# Mutating a nanobody against a fibronectin type-III domain of collagen VII

A lone histidine stands among threonines on the strands of this site, part of a fibronectin type-III domain of the human collagen alpha-1(VII) chain. The binder is a nanobody. All structures and outcomes are computed rather than measured.

Target sequence: PVRTVHVTQASSSSVTITWTRVPGATGYRVSWHSAHGPEKSQLVSGEATVAELDGLEPDTEYTVHVRAHVAGVDGPPASVVVRTAPEP

Starting nanobody: QVQLQESGGGLVQAGGSLRLSCVASGRSISDDNMVWFRQAPGKERKFVAAIYEGYPNYAESVKGRFTISRDNAKNTVHLQMNSLKPEDTAVYYCHSLDEESGNQYWGKGTQVTVSS

This is the structural model for those sequences.
């Protein structure tokens, strides 16, 4: 499973996160949600260790989950909480 | 102290190539997730390419044109940029993440300007 997730940067509308590669992963599911919105997700390749999440609301707290896809199933998530910057 | 220093930027014609280097001092980056970001004038900093161990990944806009690589013996990460376009014009930043501490380090950036 993914061991750690870190926030590399956060703007008013986007967040960039990084994680530790999982050997044998064929992909990763990156998902995020705020308290008020539905969960969104994207799939990235098993070689990826960075994802950029766009279209976020400003000054809003998000929980981001990263799950490695191994042997046809998603594993347990590693998570981070991040707050987007206020509007300029 | 840990420092990252980028080099290799400059002015180049569209279609040309540049090779950026990021040399680390103060710690080994062999186990780090090494990332290149770029920031175009008036825009937010955006992901370009990353390498962890021997596994690269790229932003869609640069796939097939840019290649990230690591030389652990020289504590250096490179970004080979081919088929450059004016929209690649930006300050390029090197970033490393220390897996054990969670500390993150940024270089000061190197300017790349692609003229049409």
């Amino acid at each position: 499973p993914v061991r750690t997730v870190h926030v590399t940067q956060a703007s008013s509308s986007s967040v960039t996160i990084t994680w530790t590669r999982v050997p044998g992963a064929t992909g990763y599911r990156v998902s995020w949600h705020s308290a008020h919105g539905p969960e969104k997700s994207q799939l990235v390749s098993g070689e990826a260790t960075v994802a950029e999440l766009d279209g976020l609301e400003p000054d809003t707290e998000y929980t981001v989950h990263v799950r490695a896809h191994v042997a046809g199933v998603d594993g347990p998530p590693a998570s981070v909480v991040v707050r987007t910057a206020p509007e300029p | 102290q840990v420092q990252l220093q980028e080099s290799g930027g400059g002015l180049v014609q569209a279609g040309g190539s540049l090779r950026l280097s990021c040399v680390a001092s103060g710690r080994s980056i062999s186990d780090d997730n090494m990332v290149w970001f770029r920031q175009a004038p008036g825009k937010e900093r955006k992901f370009v390419a990353a390498i962890y161990e021997g596994y690269p990944n790229y932003a869609e806009s640069v796939k097939g044109r840019f290649t990230i690589s690591r030389d652990n013996a020289k504590n250096t990460v490179h970004l080979q940029m081919n088929s450059l376009k004016p929209e690649d014009t930006a300050v390029y930043y090197c970033h490393s993440l220390d897996e054990e501490s969670g500390n993150q380090y940024w270089g000061k950036g190197t300017q790349v300007t692609v003229s049409s």

Numbering is sequential along each chain and follows no antibody scheme. Each mutant is made from, and compared with, the current lead, initially the starting nanobody.

## 1. Y55->N

The binder's Y55, in CDR2, rests against target R21. Changing it to asparagine leaves predicted affinity about the same, and the mutation is set aside. N55 still reaches that arginine, suggesting that the contact needs no aromatic ring.

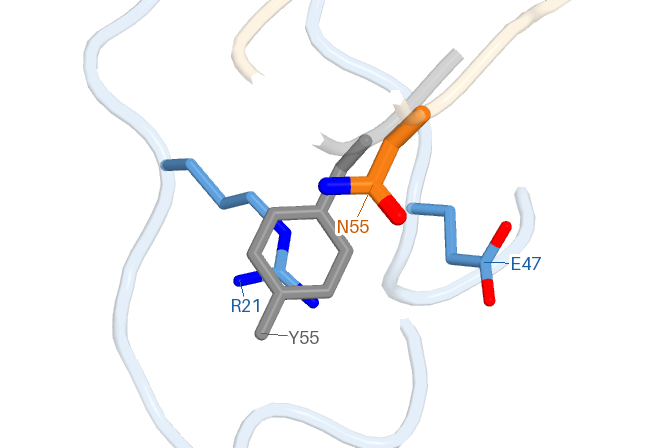
Y55->N beside target R21 and E47, with the old side chain gray, the new one orange and target residues blue. In every panel, a dashed line is a polar contact in that particular model; a bond that most other predictions lack is treated as absent in the text.

## 2. L97->N

In CDR3, asparagine replaces a leucine lying against target H6. Predicted affinity rises, and this mutant becomes the current lead. N97 hydrogen-bonds to target T18, while binder E99 trades its bond to target T20 for bonds to T4, H6 and T18. Removing leucine's bulk may let the loop settle more favorably.

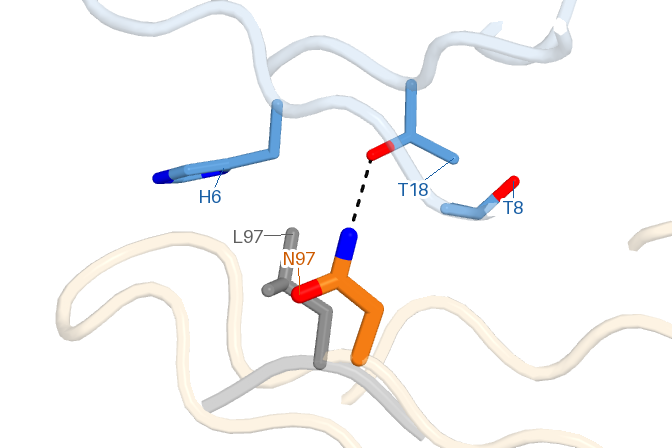
L97->N with target H6, T8 and T18.

## 3. G102->P

G102 of CDR3 only grazes target H6. Proline here is predicted to impair binding, so glycine stays. P102 is similarly peripheral, but binder E99 loses its hydrogen bond to target H6, and some CDR2 contacts disappear. Proline's rigid backbone may distort the loop.

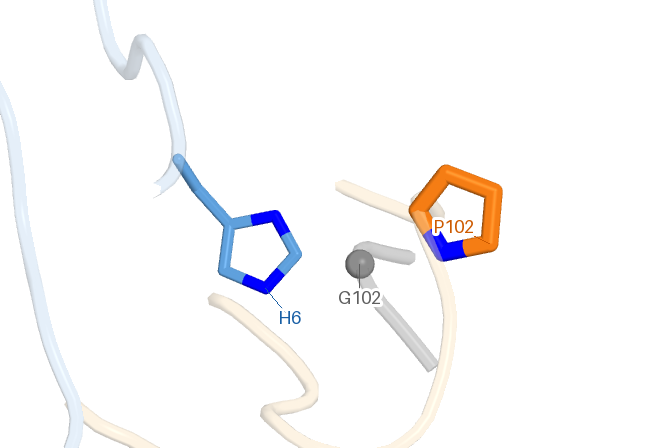
G102->P near target H6.

## 4. N33->H

N33, in CDR1, hydrogen-bonds to the side chain and backbone of target T49. The histidine mutant ranks higher and is carried forward. H33 preserves those bonds and also lies against target T18 and T49, so its ring plausibly fills space without sacrificing polar interactions. Several framework contacts shift as well.

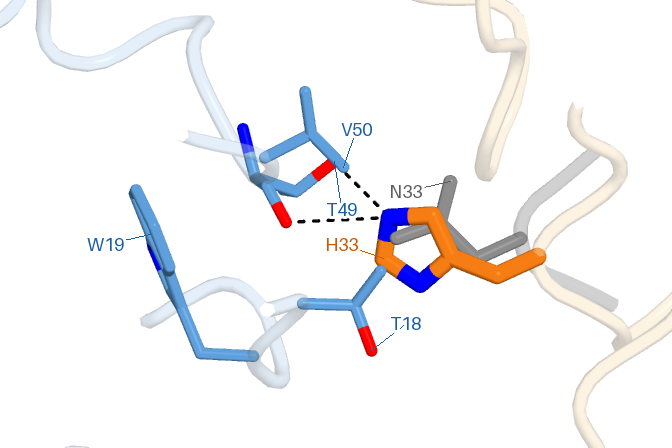
N33->H among target T18, W19, T49 and V50.

## 5. Y52->N and Y55->H

Two CDR2 tyrosines change together: Y52, which contacts target T20 and T49, and Y55, which contacts target R21 and E47. Predicted affinity falls sharply, and neither mutation is kept. H55 still meets target R21, but N52 scarcely reaches the surface, and binder H33 and N57 lose bonds to the target backbone. Lost bulk at 52 may contribute, though the effects are not separated.

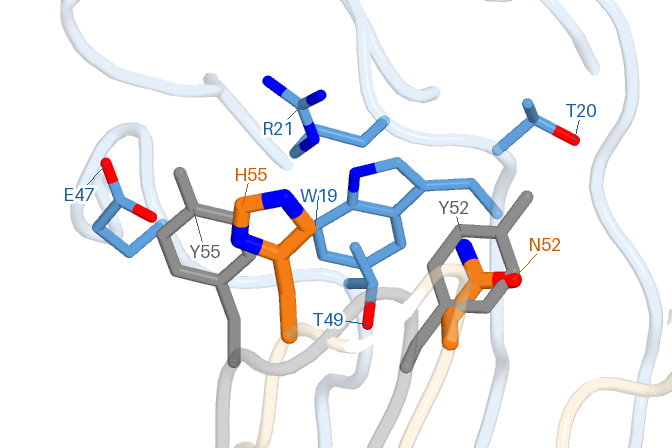
Y52->N and Y55->H with target T20, R21, E47 and T49.

## 6. Y52->I and Y55->H

The same tyrosines, with the same contacts, now become isoleucine and histidine. This mutant ranks lower and is dropped. I52 sits against target T18 and T49, and H55 hydrogen-bonds to target R21, but binder H33 abandons target T49. Since only position 52 differs from the previous mutant, the milder loss suggests that isoleucine fills this space better than asparagine.

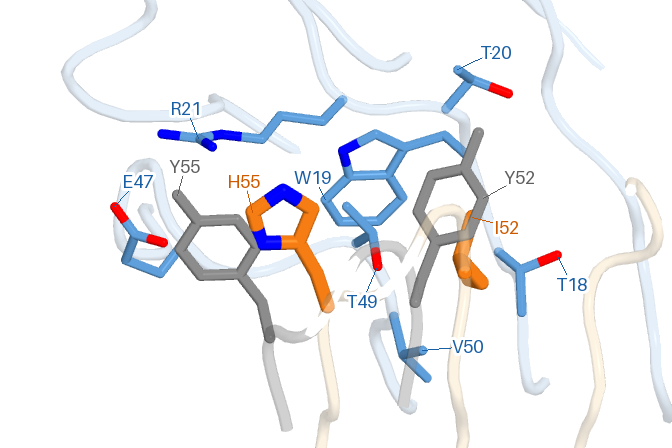
Y52->I and Y55->H with target T18, T20, R21, E47 and T49.

## 7. N57->Q

N57 of CDR2 touches target V50 and hydrogen-bonds to the backbone there and at T49. Lengthening it to glutamine is predicted to boost binding, and Q57 joins the current lead. It retains these interactions and adds contact with target A48. The extra methylene probably improves packing while the amide still pairs with the backbone.

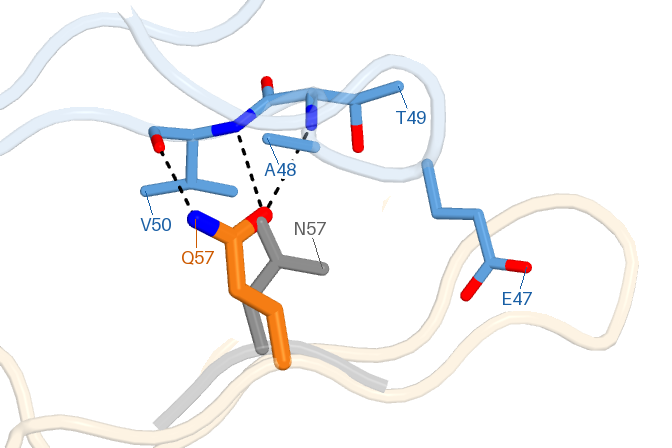
N57->Q alongside target E47, A48, T49 and V50.

## 8. Y55->F

This mutation removes the hydroxyl from the CDR2 ring lying against target R21 and E47. The predicted effect is neutral, and tyrosine remains. Phenylalanine makes the same contacts, so the hydroxyl appears dispensable.

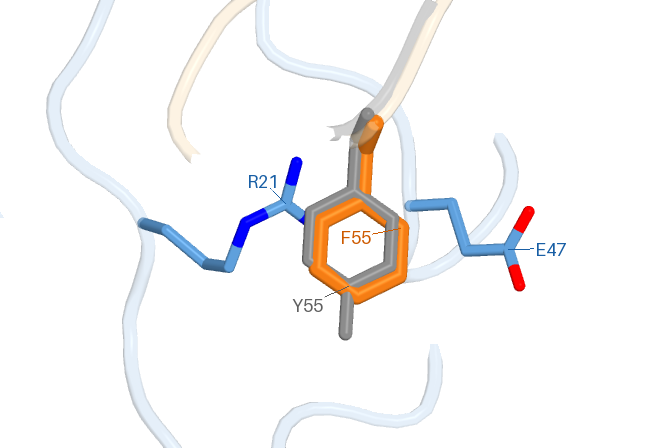
Y55->F beside target R21 and E47.

## 9. N97->D

N97, the CDR3 amide bonded to target T18, becomes an acid of similar shape. Predicted affinity falls, and the current lead stands. D97 hydrogen-bonds to target H6 and T18, but binder E99 loses its bonds to those residues and to target T4. The neighboring carboxylates may repel each other and compete for partners.

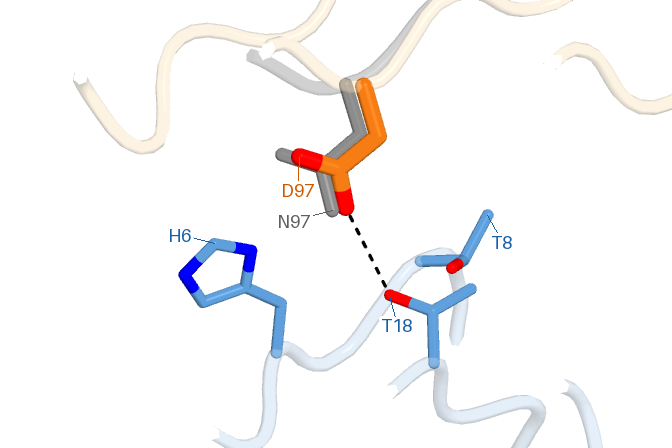
N97->D with target H6, T8 and T18.

## 10. Y52->S

Serine replaces the CDR2 tyrosine covering target T20 and T49. The mutation is predicted to diminish binding and is discarded. S52 merely brushes target R21 and T49, and binder E99 loses its hydrogen bonds across the interface. The large ring may help steady the whole binding arrangement.

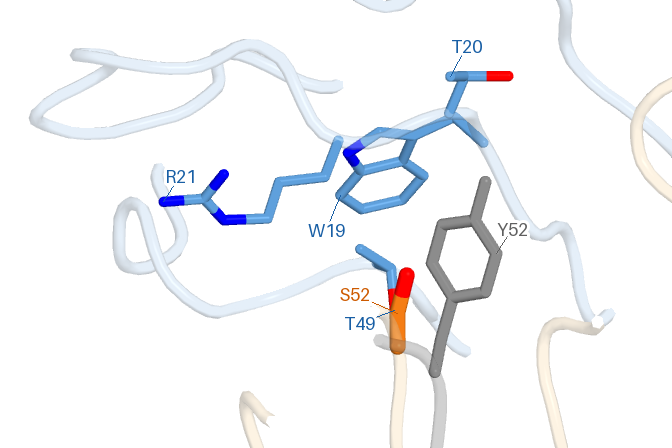
Y52->S near target W19, T20, R21 and T49.

## 11. E99->L

E99, in CDR3, hydrogen-bonds to target T4, H6 and T18 and leans on T20. With leucine, the predicted effect is negative, so glutamate is retained. L99 makes only glancing contact with target H6 and T20. A hydrocarbon side chain cannot bond to these polar groups, which likely explains the loss.

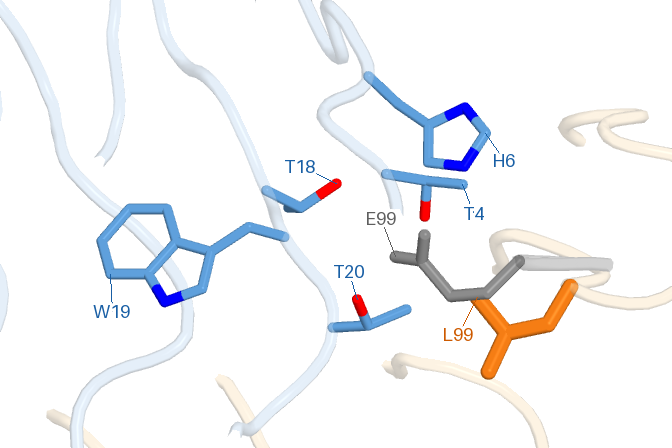
E99->L among target T4, H6, T18, W19 and T20.

## 12. Q57->S

Q57 of CDR2 lies along target A48 and V50, bonding to the backbone of T49 and V50. The serine mutant ranks far lower and is not adopted. S57 is left with only marginal contact, apparently too short to reach the backbone that either amide engages.

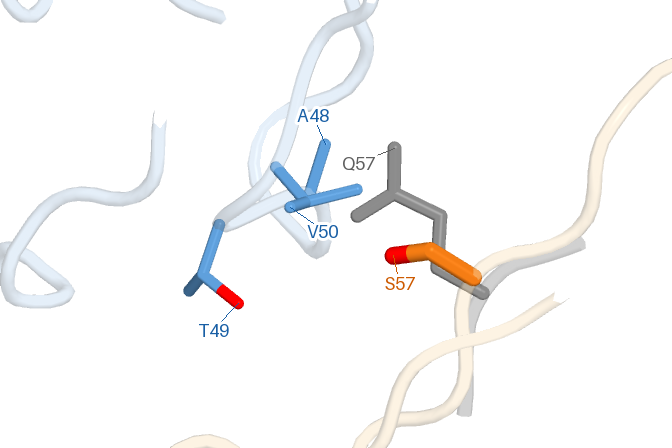
Q57->S alongside target A48, T49 and V50.

## 13. Y55->I and D98->S

Y55 in CDR2 contacts target R21 and E47, whereas D98 in CDR3 has no persistent partner. Together, their mutations are predicted to improve binding, and both enter the current lead. I55 stays against target R21, S98 skims target H6, and binder N97 gains contact with target T8. Removing a negative charge beside binder E99 might help, but neither mutation can be credited alone.

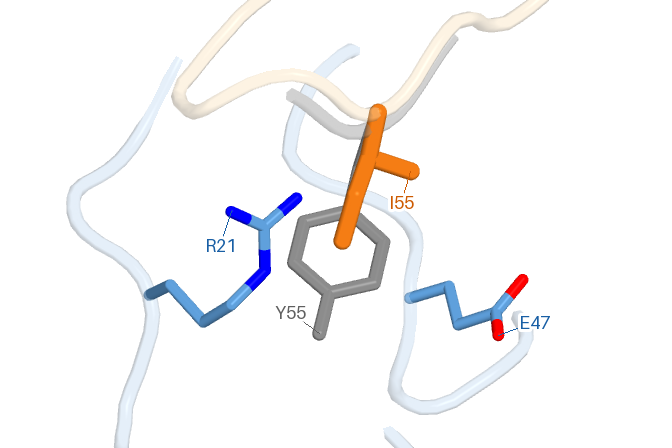
Y55->I beside target R21 and E47.

## 14. I55->N and E99->W

Asparagine replaces the CDR2 isoleucine on target R21, and tryptophan replaces the CDR3 glutamate bonded to target T4, H6 and T18. Predicted affinity falls steeply, and the pair is rejected. N55 hydrogen-bonds to target E47, while W99 spreads over target T4, H6, T18, W19 and T20 without glutamate's bonds. Earlier results at both positions point toward those missing bonds, although this mutant does not isolate the cause.

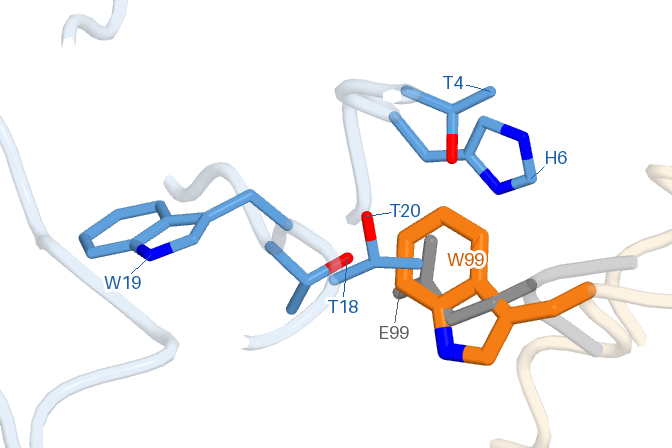
E99->W among target T4, H6, T18, W19 and T20.

## 15. Y58->S and S101->T

Neither Y58 in CDR2 nor S101 in CDR3 consistently touches the target. The double mutant ranks about level with the current lead, which is retained. The new side chains also lack lasting contacts, probably explaining the indifference.

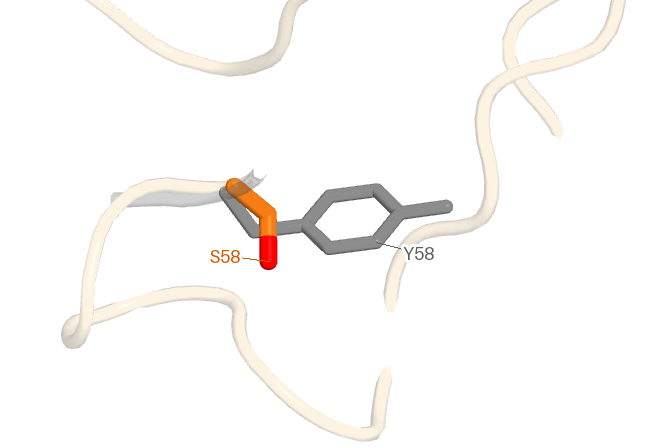
Y58->S, with no target residue close enough to be drawn.

## 16. N97->V

N97 of CDR3 now touches target T8 as well as bonding to T18. Valine leaves predicted binding essentially unchanged, and asparagine stays. V97 gives up those interactions and rests on target H6. The hydrogen bond thus seems replaceable, and compact size without charge may matter more.

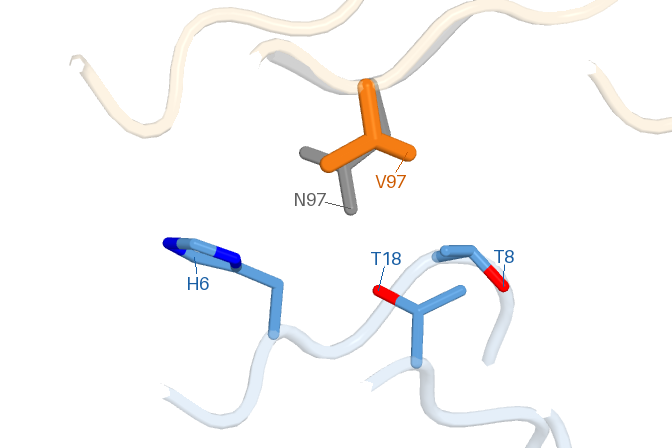
N97->V with target H6, T8 and T18.

## 17. Y52->D

Aspartate replaces the CDR2 tyrosine resting on target T49. It is predicted to impair binding and is not kept. D52 forms a salt bridge with target R21, but the ring's contact is gone, and binder H33 loses its bond to the backbone of target T49. The charge pair apparently cannot compensate.

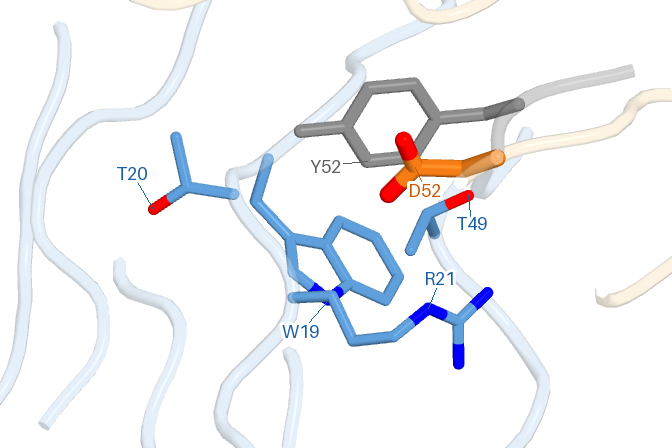
Y52->D near target W19, T20, R21 and T49.

## What the target favors

The best design overall is mutant 13, which carries N33->H, Y55->I, N57->Q, L97->N and D98->S. It ranks far higher than the starting nanobody, and its interface is predicted with confidence.

Final sequence: QVQLQESGGGLVQAGGSLRLSCVASGRSISDDHMVWFRQAPGKERKFVAAIYEGIPQYAESVKGRFTISRDNAKNTVHLQMNSLKPEDTAVYYCHSNSEESGNQYWGKGTQVTVSS

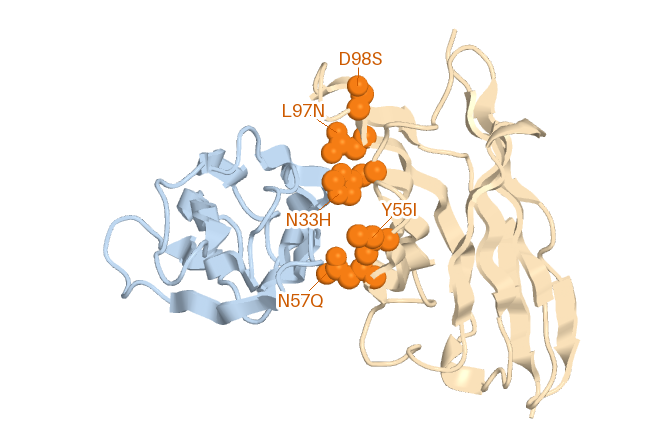
The final complex, with the target pale blue, the binder pale orange and side chains that differ from the start as orange spheres.

The predictions favor polar side chains that can reach this threonine-rich surface and fit closely against it. Binder position 33 prefers histidine to asparagine against target T18 and T49. Position 57 wants a long amide for the target backbone at T49 and V50, and position 99 a glutamate for target T4, H6 and T18. At binder position 52, the tyrosine on target T49 outperforms the smaller replacements tried, while 97 suits a compact, uncharged residue. Position 55, beside target R21, is permissive, and isoleucine there is favored in combination with serine at 98.

The binder's framework supplies further contacts, untested by mutation: F37 and F47 lie on the target's strands, E44 bonds to target S12, and K46 forms salt bridges with target E52 and D54.

Within the binder, the predictions argue against shrinking position 52, serine at 57, an acid at 97, hydrophobic replacements at 99 and proline at 102. They also suggest judging any new hydrogen bond or salt bridge against the interactions that neighboring residues lose.